Nanobody replacements at the CcdB interface

The nanobody covers a patch of the bacterial toxin CcdB made of short stretches of strand, the loops beside them and the start of a helix. The surface mixes small hydrophobic side chains with exposed backbone and an aspartate. All structures and outcomes here are model predictions, not experimental results.

Target sequence: MARYDVFRNAAPRGGRDTPFLLDVQADLLSSLCTRVVVPLRLASGIPRPARTLQPCFTVGGVDVVMDTPAIVGAPVGALGERVGSLAPDGAVILAAIDLLLTGA

Starting nanobody: EVQLQESGGGLVQAGGSLRLSCAASGSDFSKYRMGWYRQAPGKQREVVAVIYSNGNTFYVDSVKGRFTISRDNAKNTVYLQMNSLKPEDTAVYYCNVGGISGGLESEWGKGTLVTVSS

This is the structural model for those sequences.
Amino acid sequence: MARYDVFRNAAPRGGRDTPFLLDVQADLLSSLCTRVVVPLRLASGIPRPARTLQPCFTVGGVDVVMDTPAIVGAPVGALGERVGSLAPDGAVILAAIDLLLTGA
Amino acid sequence: EVQLQESGGGLVQAGGSLRLSCAASGSDFSKYRMGWYRQAPGKQREVVAVIYSNGNTFYVDSVKGRFTISRDNAKNTVYLQMNSLKPEDTAVYYCNVGGISGGLESEWGKGTLVTVSS
Repeated sequence: MARYDVFRNAAPRGGRDTPFLLDVQADLLSSLCTRVVVPLRLASGIPRPARTLQPCFTVGGVDVVMDTPAIVGAPVGALGERVGSLAPDGAVILAAIDLLLTGA
Repeated sequence: EVQLQESGGGLVQAGGSLRLSCAASGSDFSKYRMGWYRQAPGKQREVVAVIYSNGNTFYVDSVKGRFTISRDNAKNTVYLQMNSLKPEDTAVYYCNVGGISGGLESEWGKGTLVTVSS
């Protein structure tokens, strides 16, 4: 698994509102038992996403919003099927995380 | 099958302007992020500008205020207007249409060379 990989959300409560999880953990740290992930929520659940903080993507034909304030550590065993990568959008993803953490 | 055709590259003097175009065919891309990336010799490919389906844009800091990305969904085309060009903008510029569609690949064009002479 690599940074910017996208996984199905395997959590019991997550599939309806948060279909995917975005891996944002550095590849150097891939041996850890956890991954830092950001929920990719259904766009209908966040109708006014904050422009830089909550970027929008299309994953498997589904419109989602990266819910950056909900960033969380997840056990590797809780991640579902890998569905692809948002690596081409890495700069946008990092800009959202930088805004959350530093205000810049 | 998705096909991307870049055009508009060339040799230009510093301070000049170029407009890149990328025409996409094979599907309806109105729902997908379109973007421009560049790679200078010996360097990794980096983002230049992207435009999302909702109209939001992102620019790398080094091009903000100088470059403008836009899209024409009727023509499935994304544009990059490059003004005030600098020698450090010299690179092969690639078009990418992306999102996770079927899981494994984003679509890349063949690239168009931009050379900015001092």

Residues are numbered sequentially along each chain, not by an antibody scheme. Each mutant is built on and compared with the working design, the best so far, which is initially the starting nanobody.

Y32Q/F58Y/I100Y touches all three CDRs. Binder Y32 rests on target T58, and binder F58 on target A91 and V92. Binder I100 lies against target V6, V59, G84, S85 and L86, while its backbone hydrogen-bonds to that of target T58 and G60. Predicted binding deteriorates sharply, and the mutant has no reliable placement. A tyrosine at 100 may be too bulky for that backbone pairing, though the other replacements could share the blame.

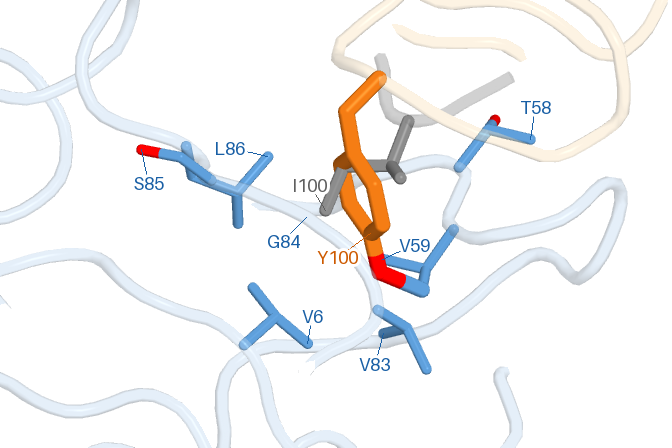
I100Y beside target V6, T58, V59 and V83 to L86, with the old side chain gray, the new one orange and target residues blue. These views use one predicted model apiece and draw its polar contacts as dashes; the text follows the consensus of the predictions, so the two can differ.

In K31P/Y52F/T57V, the binder's original K31 makes a backbone hydrogen bond to target T58, and its T57 grazes target R51. Binder Y52 lies on target F57 and V92 and hydrogen-bonds to target D89. Predicted affinity declines from the working design, and the binding mode is uncertain. Phenylalanine lacks the hydroxyl that suits D89, and proline may distort the CDR1 backbone.

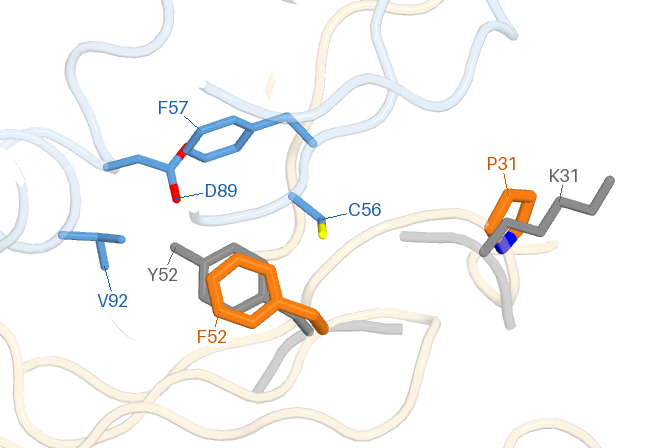
Y52F and K31P, with target C56, F57, D89 and V92.

N54M/F58W/G99Y replaces binder F58, on the target helix, along with N54 and G99, which only brush target C56 and T58 respectively. The computed strength of binding shrinks. No dependable complex emerges, but all three side chains are larger, so crowding is plausible.

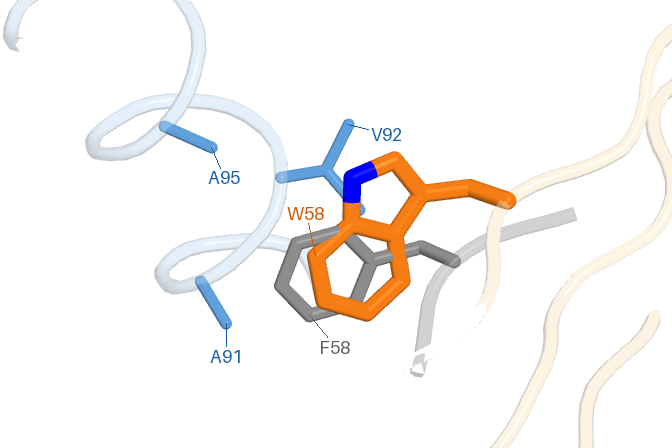
F58W next to target A91, V92 and A95.

Y52R/N56H/T57I stays within CDR2, where Y52 reaches target F57, D89 and V92, and N56 and T57 skim target R51. The mutant's modelled grip is much looser than before, with no settled orientation. Arginine could in principle pair with D89, but probably substitutes poorly for a ring lying on hydrophobic residues.

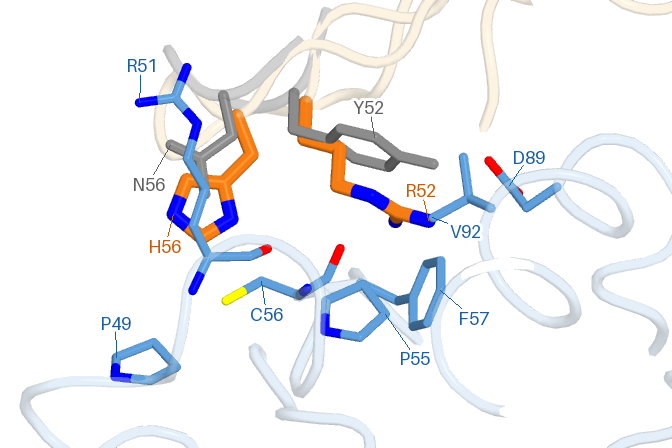
Y52R and N56H overlaid on the working design's pose, near target R51, F57, D89 and V92.

F58R/I100N/L104V alters the binder's contacts with the target helix (F58) and strands (I100), plus L104, which has no lasting contact. The binder is now predicted to bind far less readily, and cannot be placed with confidence. Putting charged or polar groups against two largely nonpolar patches is a likely cost.

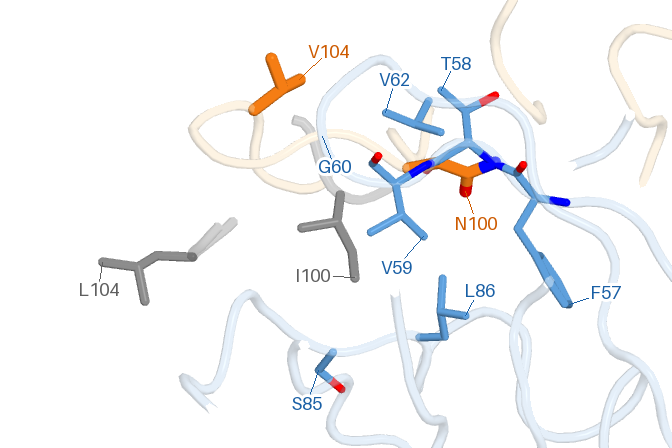
I100N and L104V overlaid on the working design's pose, with target F57 to G60, S85 and L86.

R33Y/G103N/S106D replaces binder R33, which forms a salt bridge with target D89. Binder G103 has no steady partner, and S106 just reaches target P88. The target is expected to be bound far worse than by the working design. The geometry is unresolved, but losing a positive charge and adding a negative one probably suits the region around D89 badly.

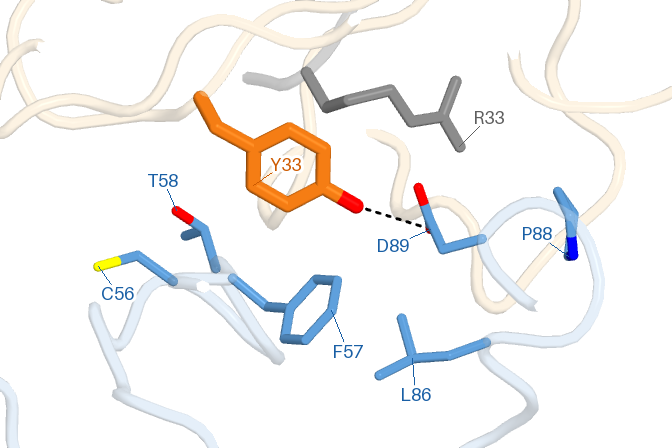
R33Y among target C56 to T58, L86, P88 and D89.

Y52R/N96E/L104Y changes binder Y52, the partner of target F57, D89 and V92, together with N96, lightly touching target P88, and the uninvolved L104. Predicted binding deteriorates greatly, without a trustworthy structure. Arginine at 52 now appears in two different losing combinations, which suggests, without proving, that the tyrosine matters.

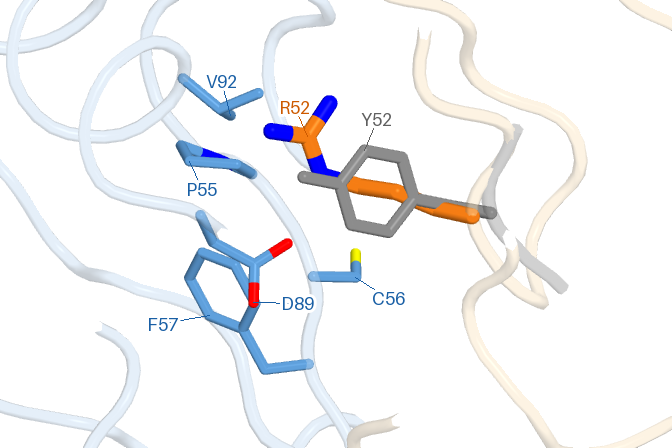
Y52R overlaid on the working design's pose, with target P55 to F57, D89 and V92.

The chemistry of Y32F/G98A/G99A is conservative. Binder Y32 leans on target T58, G99 grazes the same residue, and G98 makes no regular contact. Computed affinity falls steeply from the working design, and the placement is unreliable. Those few contacts do not explain the drop; perhaps the glycines let CDR3 adopt a shape that alanines hinder.

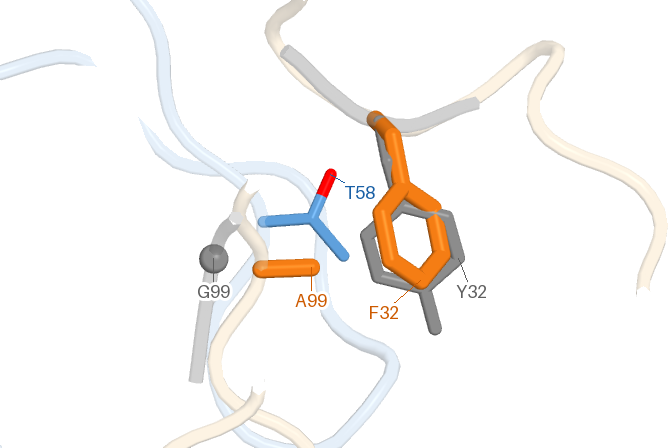
G99A and Y32F beside target T58.

Y52G/N54D/F58L removes both CDR2 rings, which between them cover target F57, A91 and V92, and changes N54 at the edge of target C56. The modelled strength of binding shrinks greatly, leaving no convincing complex. Lost hydrophobic cover and the missing hydrogen bond to target D89 are likely causes.

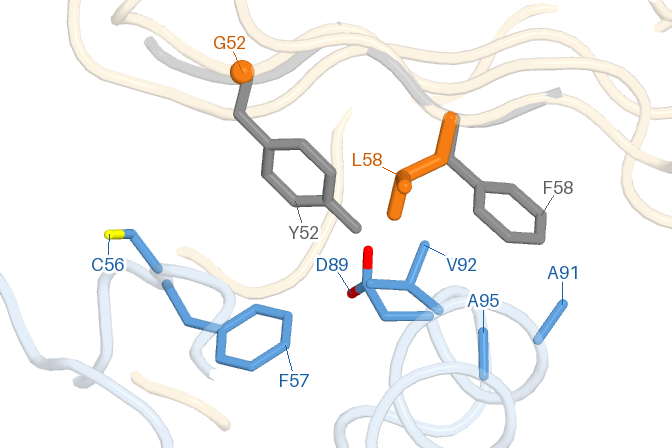
F58L and Y52G overlaid on the working design's pose, with target F57, D89, A91 and V92.

F58L/G99E/S106V changes binder F58, on target A91 and V92, and two marginal contacts, G99 with target T58 and S106 with target P88. The predicted grip is far looser than before, and the orientation is in doubt. Leucine may cover the helix less well than a flat ring, or position 99 may not tolerate a side chain.

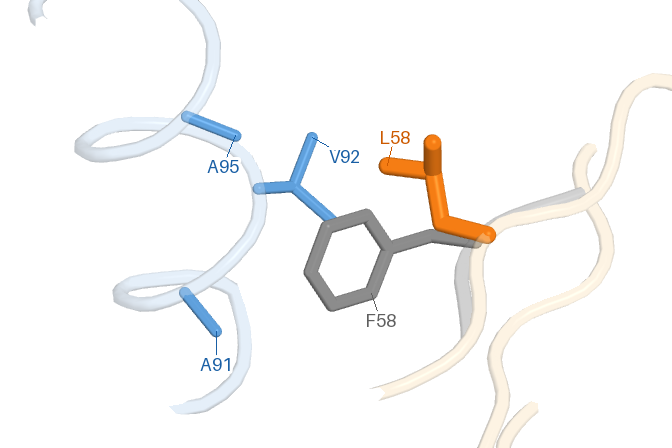
F58L overlaid on the working design's pose, facing target A91, V92 and A95.

F58G/N96H/I100N replaces binder F58 on the target helix, I100 on the target strands and N96 near target P88. The binder is expected to bind much less readily, and no clear binding mode appears. As with F58R/I100N/L104V, giving up both hydrophobic contacts together is the probable problem.

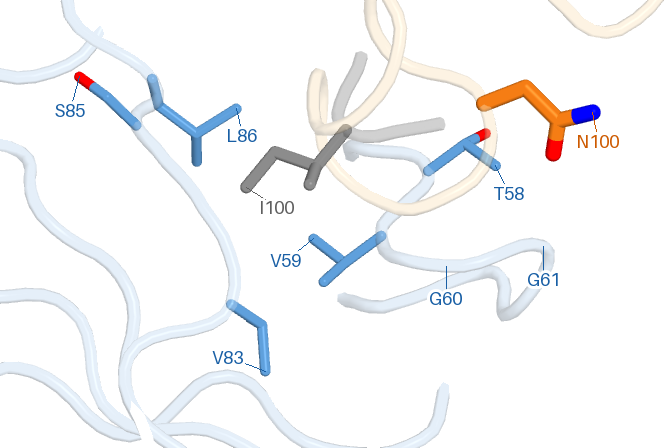
I100N overlaid on the working design's pose, with target T58 to G61, V83, S85 and L86.

N96I/G99N/I100F is confined to CDR3, where N96 and G99 lightly meet target P88 and T58, and I100 sits between target V59 and L86. The target is predicted to be bound far worse than by the working design, with no firm placement. Phenylalanine keeps position 100 nonpolar, so bulk there may be the trouble, although the loss of G99 is another candidate.

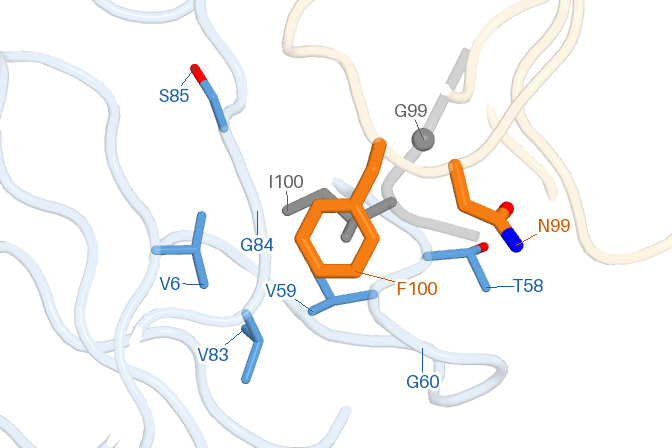
I100F and G99N, with target V6, T58 to G60 and V83 to S85.

N56F/I100A/S106Q changes binder I100, on the target strands, and two peripheral residues, N56 by target R51 and S106 by target P88. Predicted binding improves greatly, and this mutant becomes the working design. Binder F56 lies against target R51 and V92, while A100 keeps the isoleucine's neighbours and its backbone hydrogen bonds. Q106 has no steady contact, but binder N96 now rests on target P88, and binder E105 on target S85 and P88. The new ring probably extends the nonpolar cover, and alanine may let CDR3 seat more easily, though neither is tested alone.

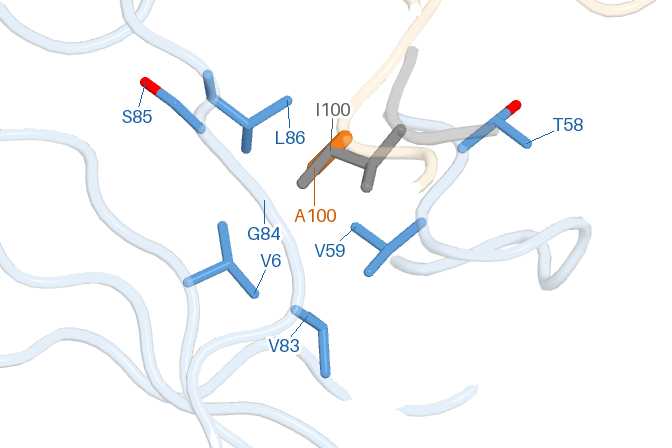
I100A beside target V6, T58, V59 and V83 to L86.

S101G/G103E/L104V, made on this new background, alters the CDR3 tip. Binder S101 skims target G60 and V83, while G103 and L104 have no persistent partners. Predicted affinity improves over the working design, and these replacements are carried forward too. G101 also brushes target G84, but E103 and V104 remain unengaged. Binder Q106 takes over from E105 in hydrogen-bonding to the backbone of target S85, and leans on target P88. Binder A100 loses touch with target V6, and E105 no longer lies against S85. The gain therefore seems indirect, perhaps from a reshaped loop.

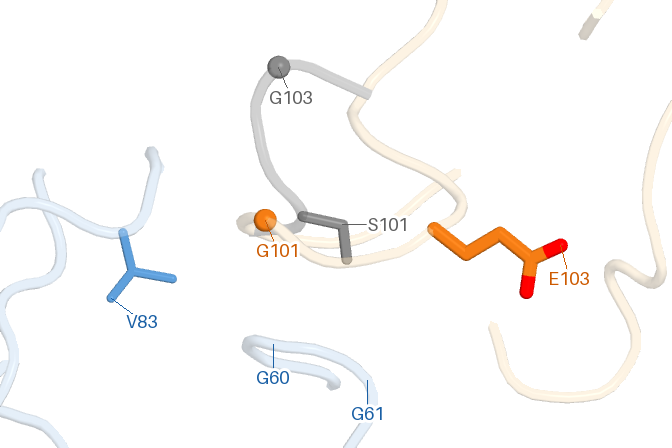
S101G and G103E near target G60, G61 and V83.

R33Y/F58V/N96Q replaces the binder's salt bridge to target D89, its ring on target A91 and V92, and its contact from N96 to target P88. The computed strength of binding shrinks sharply, and the nanobody docks differently. Binder Y33 hydrogen-bonds to target D67 and lies on target P69 and A70, V58 meets target L100, and Q96 grazes target Q54. The original site probably loses too much support, and the new contacts do not appear to compensate.

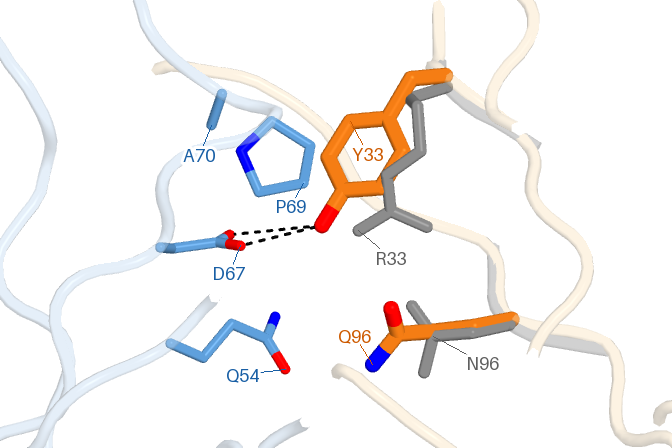
R33Y and N96Q with target Q54, D67, P69 and A70, the earlier binder overlaid on the mutant's pose.

R33S/N96D/G102S changes binder R33, paired with target D89, along with N96 on target P88 and G102 at the fringe of target G60 and G61. The modelled grip is much looser than before, and the complex is poorly defined. Serine cannot form the salt bridge, and an aspartate at 96 may be repelled by D89.

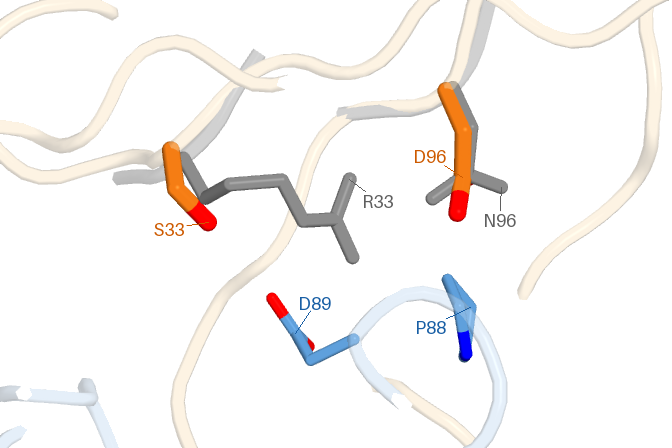
R33S and N96D overlaid on the working design's pose, beside target P88 and D89.

The best design overall carries N56F/I100A/S101G/G103E/L104V/S106Q. It is predicted to bind far better than the starting nanobody, with a confidently modelled interface.

Final nanobody: EVQLQESGGGLVQAGGSLRLSCAASGSDFSKYRMGWYRQAPGKQREVVAVIYSNGFTFYVDSVKGRFTISRDNAKNTVYLQMNSLKPEDTAVYYCNVGGAGGEVEQEWGKGTLVTVSS

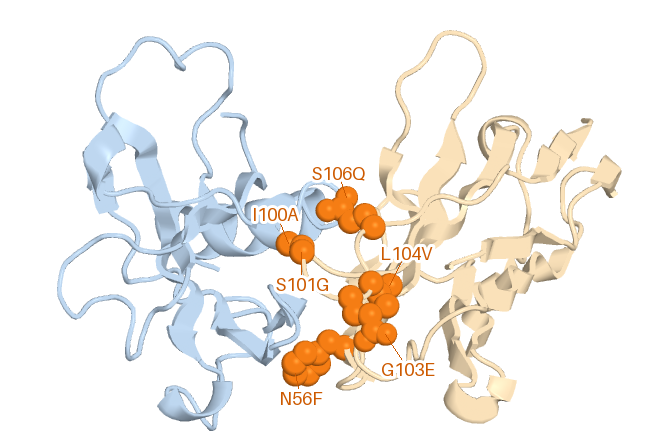
The whole final complex, with the target pale blue, the binder pale orange and side chains that differ from the start as orange spheres.

The predictions favor a binder that pairs its backbone with the target's strand edge: K31 bonds to target T58, with Y32 resting alongside, and position 100 bonds to target T58 and G60. A small nonpolar side chain at 100 appears to suit target V59 and G84 to L86. Around target D89 they favor a positive charge at 33 and a tyrosine at 52, whose ring also covers target F57 and V92. Phenylalanines suit 58, over target A91 and V92, and 56, against target R51. Binder Y37, N96 and Q106 gather around target P88, with Y37 bonding to its backbone and Q106 to that of target S85.

The predictions argue against aromatic or polar side chains at 100, and against giving up R33, Y52, F58, N96 or G99, whereas the CDR3 tip has room for change. Every replacement comes in combination with others, so these preferences are inferences from patterns across mutants.